# A nanobody against a Schistosoma ADF-H domain

Let us begin with the surface this nanobody covered on its target, an ADF-H domain-containing protein from Schistosoma. It comprised a helix bearing exposed hydrophobic side chains, a neighbouring glycine-rich loop and the N-terminal segment. All the structures and outcomes I describe were computed, and none was measured.

Target sequence: MNSGVKCHSSCLVAYNDLKMHKKHRYVLLHIDGGGEVRILKEAKREATYEDFRNDMIEAMKLGDGRYVVYDYEYPNKTTDLFFIMWTPRNLSLLKNMVYASTMCCIKCQFQGVKHTLEAHDLEDISEERFIEVGKQNRLC

Starting nanobody: QVQLQESGGGLVQAGGSLRLSCVASGRDSSINMMVWFRQAPGKERKFVAAILGGAILYAESVKGRFTISRDNAKNTVHLQMNSLKPEDTAVYYCHSYDLRTNEEYWGKGTQVTVSS

Computed backbone of the complex, before any changes:
Amino acid sequence: MNSGVKCHSSCLVAYNDLKMHKKHRYVLLHIDGGGEVRILKEAKREATYEDFRNDMIEAMKLGDGRYVVYDYEYPNKTTDLFFIMWTPRNLSLLKNMVYASTMCCIKCQFQGVKHTLEAHDLEDISEERFIEVGKQNRLC
Amino acid sequence: QVQLQESGGGLVQAGGSLRLSCVASGRDSSINMMVWFRQAPGKERKFVAAILGGAILYAESVKGRFTISRDNAKNTVHLQMNSLKPEDTAVYYCHSYDLRTNEEYWGKGTQVTVSS
Repeated sequence: MNSGVKCHSSCLVAYNDLKMHKKHRYVLLHIDGGGEVRILKEAKREATYEDFRNDMIEAMKLGDGRYVVYDYEYPNKTTDLFFIMWTPRNLSLLKNMVYASTMCCIKCQFQGVKHTLEAHDLEDISEERFIEVGKQNRLC
Repeated sequence: QVQLQESGGGLVQAGGSLRLSCVASGRDSSINMMVWFRQAPGKERKFVAAILGGAILYAESVKGRFTISRDNAKNTVHLQMNSLKPEDTAVYYCHSYDLRTNEEYWGKGTQVTVSS
């Protein structure tokens, strides 16, 4: 599924800063009114899971989706790169479709992402979910 | 505020073609997502196709048969419908959606009837 929505070049720069230089804990993206994926927030390495959760709640209050690239730190202090598509349940049909159809194209530009989460409510992005997905080496 | 007017509906034999048009008027709607929906008798309104900037989406049931296009100079969106099937019989609605504000606008619809 490919909508043809383009990613602004700054998104790849921010992703590389997160992946290569560990500058960010997570990067928050959205599809703007003109149909382009853009950065909303570059969260510092000190950012907590609660900061991330609050950002997801804010998107839900606005009736908007998000993409997140998150260098998630497990309890044992190891990390994995997660790509998250956040499409809250209150999202309109059309906005949900635009995010879903754009996901694969955008994710492919973020090379080195290990896990994908497609999330619709707060349980889908719980720390338990991150840990559960992180244990999976083979997806069938 | 955006007002939408569909045209181009009608009766056509299976295998035939129709071209729908939707003219948008009012405030600048060039940045809005423009969408075609259809509603068959006794069924819910279903997504058909959408265009936003250069990005295009199709329902799986119409891929390869329908083509959406946009003429921003005329504030017009077209739906070229080829290889029509009786299952395509529906009222086709033009819809404008602003991704920033979630504001929605609907046309009155145009009837498409495909005879077997």

Residues are numbered sequentially along each chain, without an antibody numbering scheme. Each variant made one substitution in the running best, initially this starting design.

## Along the helix and the N-terminus

We start with L99F in CDR3, where the binder's Leu99 lay against target Lys95 and made a backbone hydrogen bond to it. Carrying L99F, the binder was predicted to bind far worse than the running best. It had no reliable placement, perhaps because a rigid ring fitted poorly beside the lysine.

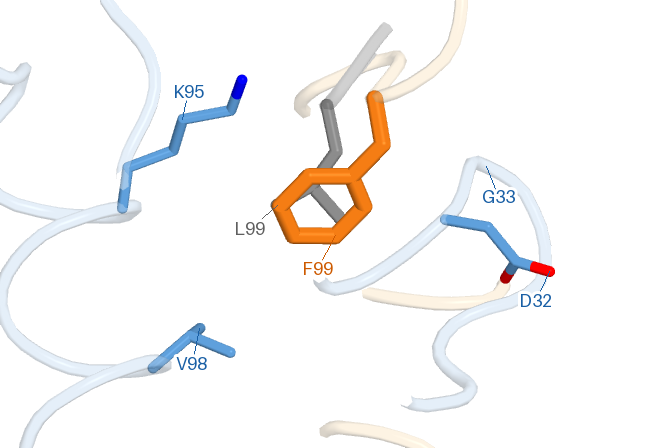
L99F near target Lys95 and Val98, with the old side chain gray, the new one orange and target residues blue. Here and below, any dashes link polar atoms that lie close in one sampled model; a bond that most other predictions lack is treated as absent in the text.

L57Y changed a CDR2 leucine that rested on target Ser3. Relative to the running best, it greatly weakened the predicted association. The complex became uncertain, suggesting that this spot could not accommodate a larger, polar-tipped ring.

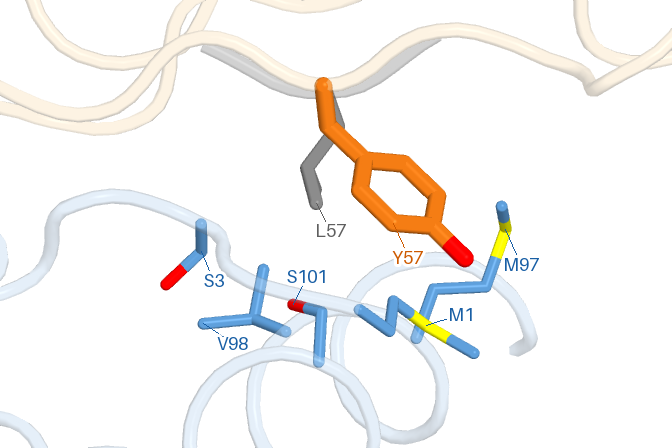
L57Y overlaid on the earlier pose, near target Ser3, Met97 and Ser101.

Y97K replaced a CDR3 tyrosine that hydrogen-bonded to target Ser92 and lay against Ser92 and Leu94. For this binder, the substitution was predicted to hinder binding severely. No dependable arrangement emerged. Lysine probably could not reproduce tyrosine's combination of a flat face and a well-placed hydroxyl.

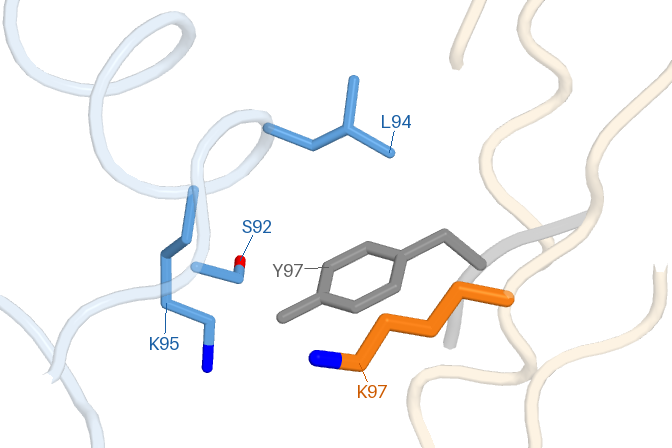
Y97K overlaid on the earlier pose, with target Ser92, Leu94 and Lys95.

## Around the glycine-rich loop

In CDR2, L52I altered a leucine nestled against target Gly34 and Gly35. With isoleucine there, the binder was expected to bind far worse, and its position was unresolved. These residues are isomers, so the likely issue was shape: isoleucine branches closer to the backbone.

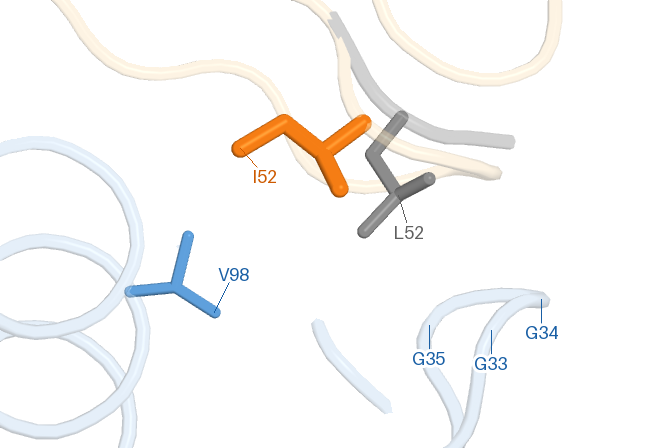
L52I overlaid on the earlier pose, beside target Gly34, Gly35 and Val98.

L52R put arginine at that same glycine contact. Relative to the running best, it sharply weakened the modelled association. No trustworthy complex formed, and I would infer that a long, charged side chain was a poor match for a snug leucine site.

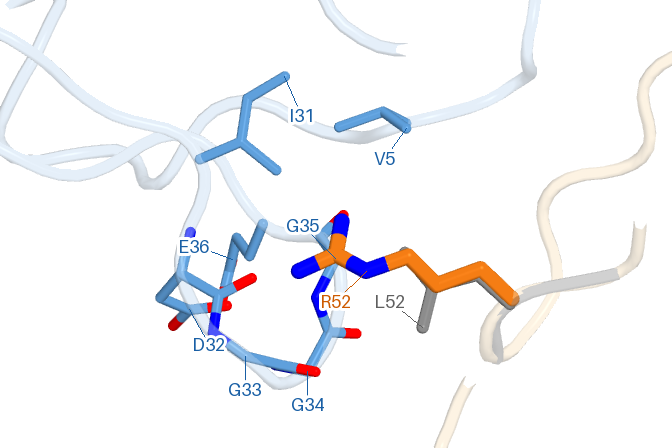
L52R overlaid on the earlier pose, near target residues Ile31 through Glu36.

M33D, in CDR1, exchanged a methionine that covered target Leu94 and Val98. The prediction was that it hindered binding greatly. The binder found no clear seat, plausibly because burying a carboxylate against hydrophobic side chains costs hydration and offers little in return.

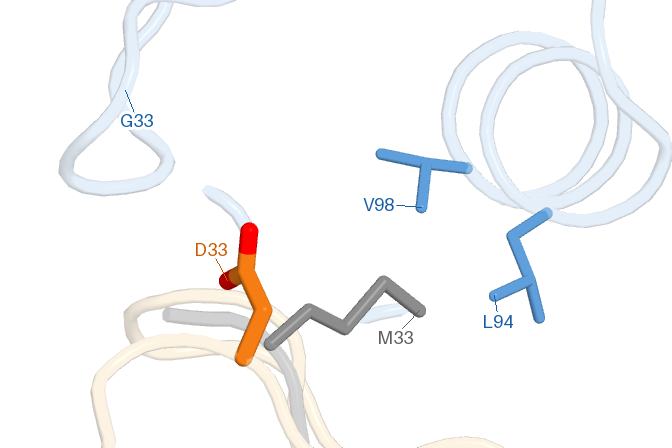
M33D overlaid on the earlier pose, facing target Leu94 and Val98.

A55P changed the CDR2 alanine touching target Gly4 and Val5. Carrying proline, the binder was computed to bind far worse. Its placement was doubtful. Proline restricts the backbone and removes an amide hydrogen, either of which might have disturbed this turn.

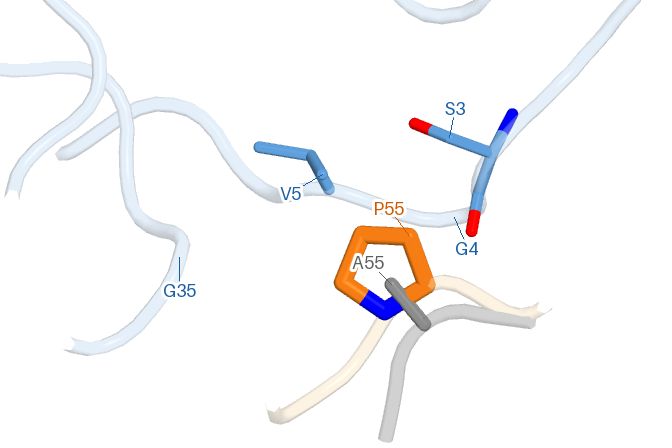
A55P overlaid on the earlier pose, near target Ser3, Gly4 and Val5.

L52H returned to the leucine on target Gly34 and Gly35. Against the running best, it weakened the predicted association drastically, again leaving no credible pose. Together with isoleucine and arginine, histidine suggested that this site depended on leucine's particular nonpolar shape.

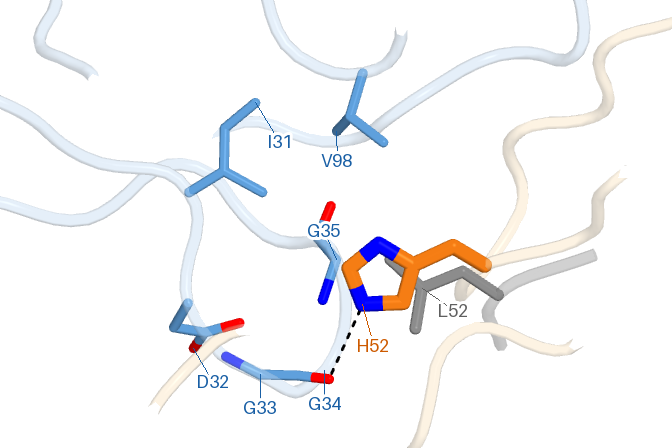
L52H beside target Gly33, Gly34, Gly35 and Val98.

R100F replaced the CDR3 arginine lying against target Gly33. For this binder, it was predicted to be a severe hindrance. The model could not place the variant with confidence. A hydrophobic ring may have had little to offer the loop's exposed polar backbone.

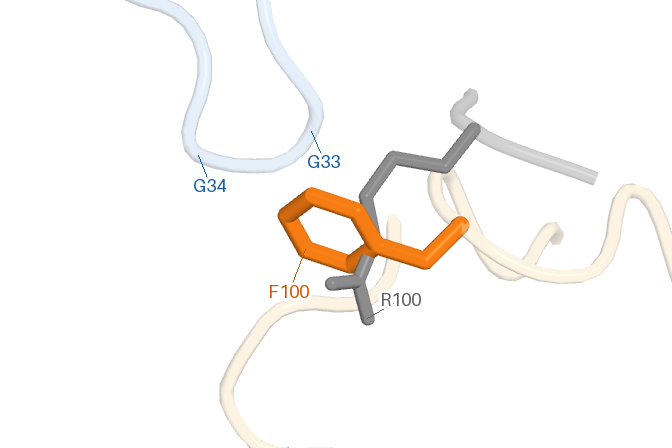
R100F overlaid on the earlier pose, near target Gly33 and Gly34.

## Backbone contacts and their neighbours

I56L changed a CDR2 residue whose backbone hydrogen-bonded to the backbone of target Ser3. Carrying I56L, the binder was predicted to bind better, and this became the running best. Leu56 kept the same hydrogen bond, so the contacts did not explain the gain. Removing a branch near the backbone may have eased the local conformation.

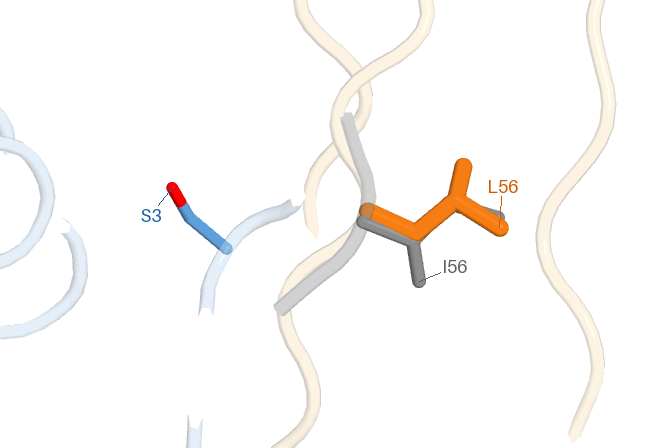
I56L beside target Ser3.

G53Y added a ring where the binder's Gly53, in CDR2, only grazed target Gly34. Relative to the new running best, it greatly weakened the computed association. No stable placement was evident. Glycine's small size or backbone freedom may have mattered in this turn.

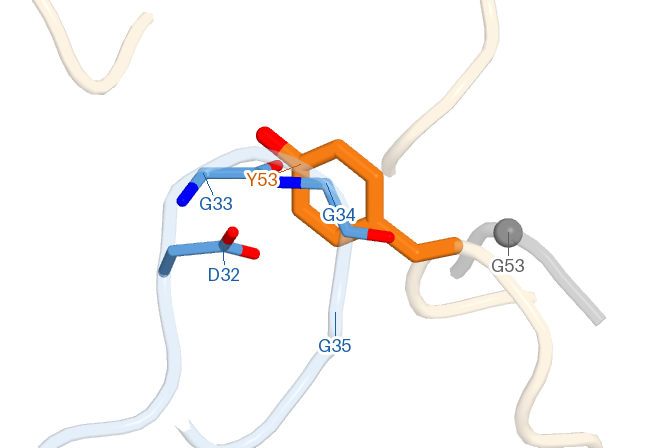
G53Y overlaid on the earlier pose, near target Asp32 through Gly35.

R100D reversed the charge of the arginine resting on target Gly33. It was predicted to help binding, and was carried forward with I56L. Asp100 hydrogen-bonded to the backbone of Gly33. A short acceptor apparently suited this exposed backbone better than arginine did, and phenylalanine could have offered no such bond.

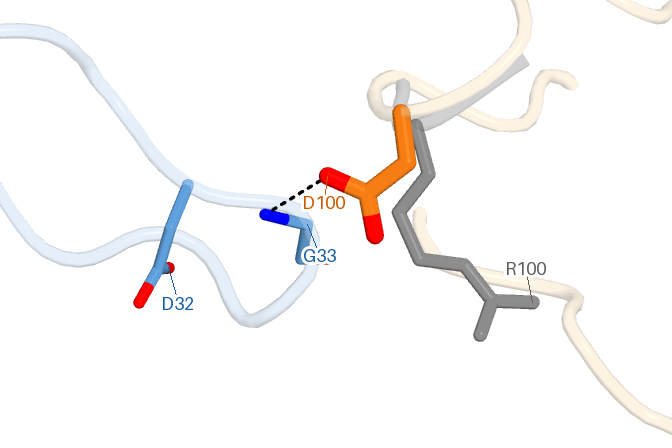
R100D near target Asp32 and Gly33.

N32V altered a CDR1 asparagine with no persistent target contact. With valine, the binder was expected to bind about like the running best, which stayed unchanged. Val32 merely brushed target Gly33, probably too lightly to matter.

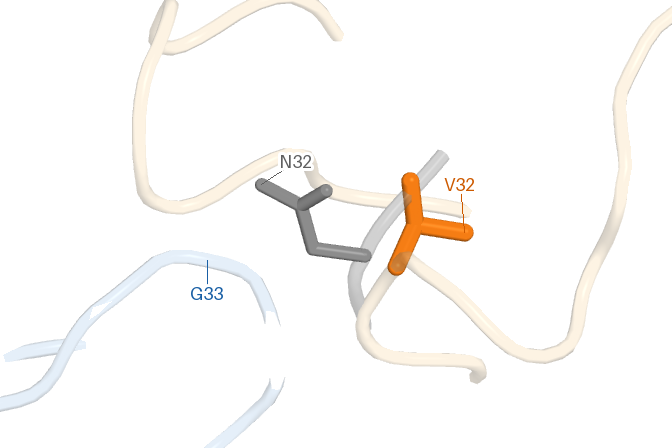
N32V near target Gly33.

L56Y revisited the backbone pairing between the binder's Leu56 and target Ser3. Relative to the running best, it left the predicted association essentially unaltered, so leucine stayed. Tyr56 preserved the hydrogen bond. This fitted a contact made through the main chain, with room for either side chain that lacked isoleucine's early branch.

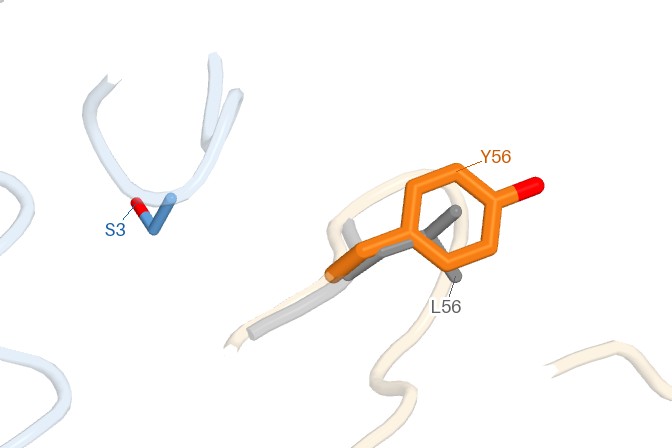
L56Y beside target Ser3.

L57G removed the leucine side chain resting on target Ser3. For this binder, it was predicted to hinder binding severely. Gly57 only skimmed target Met1 and Asn2, and the binder's framework Phe47 lost its contact with target Leu94. Since tyrosine had also fared badly, a medium-sized hydrophobe here seemed to help seat the wider interface.

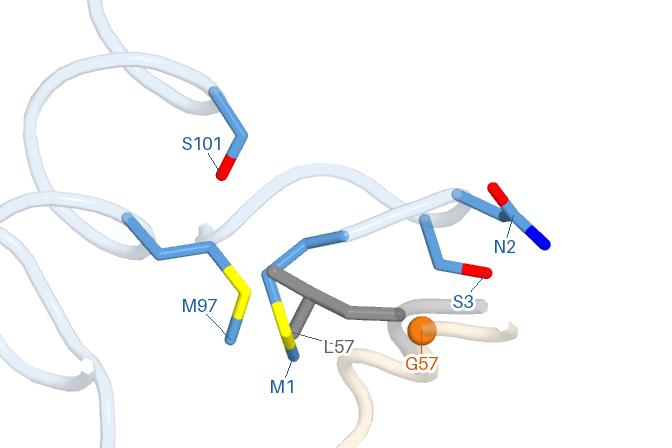
L57G near target Met1, Asn2, Ser3 and Met97.

G53S placed a small side chain on the glycine that grazed target Gly34. Carrying it, the binder was modelled to bind worse than the running best. Ser53 made the same faint contact, which did not explain the loss. Reduced backbone freedom was one possibility.

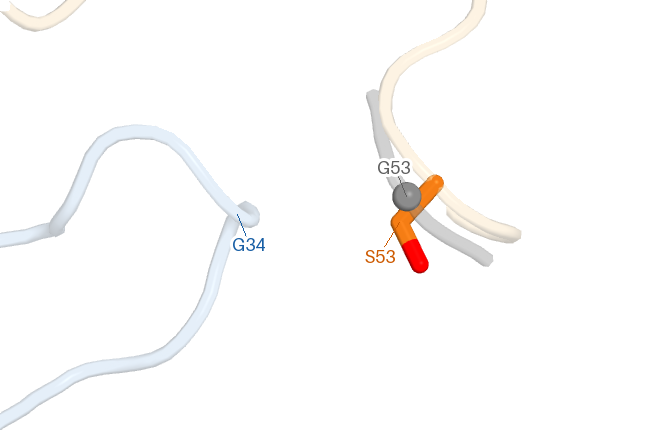
G53S beside target Gly34.

G53R gave that lightly touching glycine a long, charged side chain. Relative to the running best, it weakened the predicted association. Arg53 hydrogen-bonded to the backbone of target Gly34, but the binder's Leu52 lost target Val98, and its Ala55 lost target Val5. The new bond apparently did not repay the disturbance to CDR2.

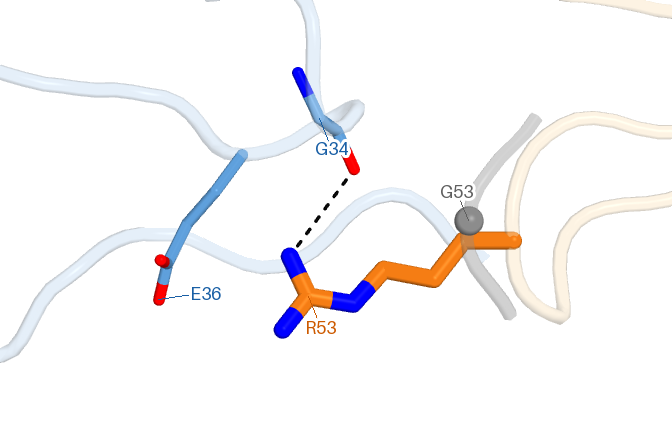
G53R near target Gly34 and Glu36.

Y97W enlarged the CDR3 tyrosine, which at this stage hydrogen-bonded to target Ser92 and lay against Ser92, Leu94 and Lys95. It was predicted to hinder binding greatly. The complex was again poorly defined. Considering lysine too, the site seemed to need tyrosine's dimensions and hydroxyl, with aromatic character alone being insufficient.

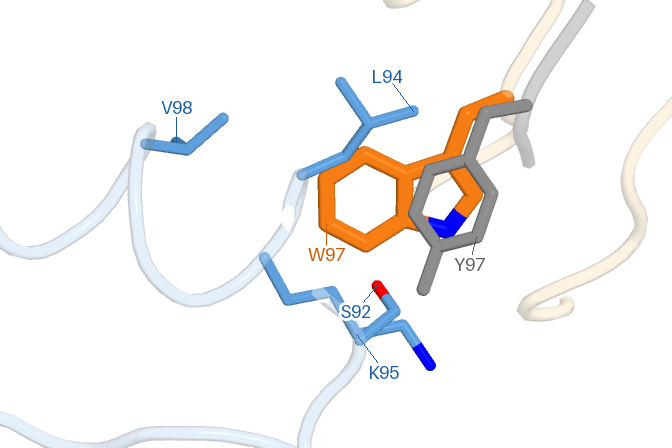
Y97W near target Ser92, Leu94, Lys95 and Val98.

## The assembled interface

The best design overall carried I56L+R100D. It was predicted to bind far better than the start, although confidence in its interface was only moderate.

Final nanobody: QVQLQESGGGLVQAGGSLRLSCVASGRDSSINMMVWFRQAPGKERKFVAAILGGALLYAESVKGRFTISRDNAKNTVHLQMNSLKPEDTAVYYCHSYDLDTNEEYWGKGTQVTVSS

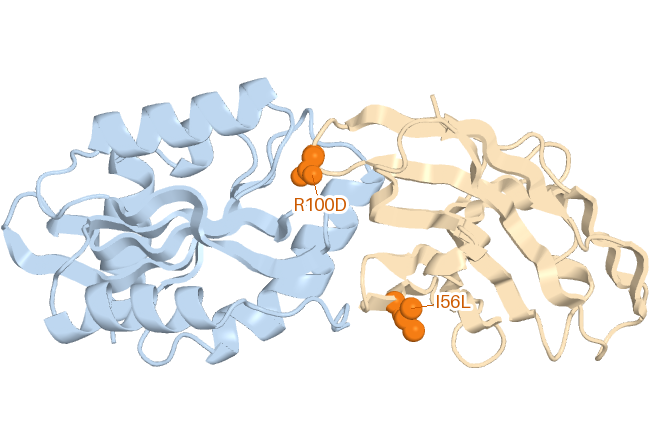
The final complex, with the target pale blue, the binder pale orange and the substituted side chains as orange spheres.

So what did this target want? The predictions favored a hydrophobic cover for its helix. The binder's Met33, Val35, Phe37 and Phe47 gathered around target Leu94, with Phe47 also reaching Met97 and Met33 reaching Val98. Of these binder positions, only 33 was varied. In CDR3, the predictions favored Tyr97 at target Ser92 and Leu99 at target Lys95, while the untested Asn102 hydrogen-bonded to target Lys95 and the backbone of Leu62.

At the target's glycine-rich loop, they favored leucine at binder position 52, glycine at 53 and a short hydrogen-bond acceptor, aspartate, at 100. Along its N-terminus, they favored the binder's Ala55 and Leu57 flanking a backbone hydrogen bond from position 56, where leucine and tyrosine served about equally.

They argued against charge at binder positions 33, 52 and 97, new or larger rings at 52, 57, 97, 99 and 100, proline at 55, stripping the side chain from 57, and adding one at 53. Even a similar-looking replacement could be costly, so the predictions favored preserving the close-fitting shapes and refining the residues that met the target's exposed backbone.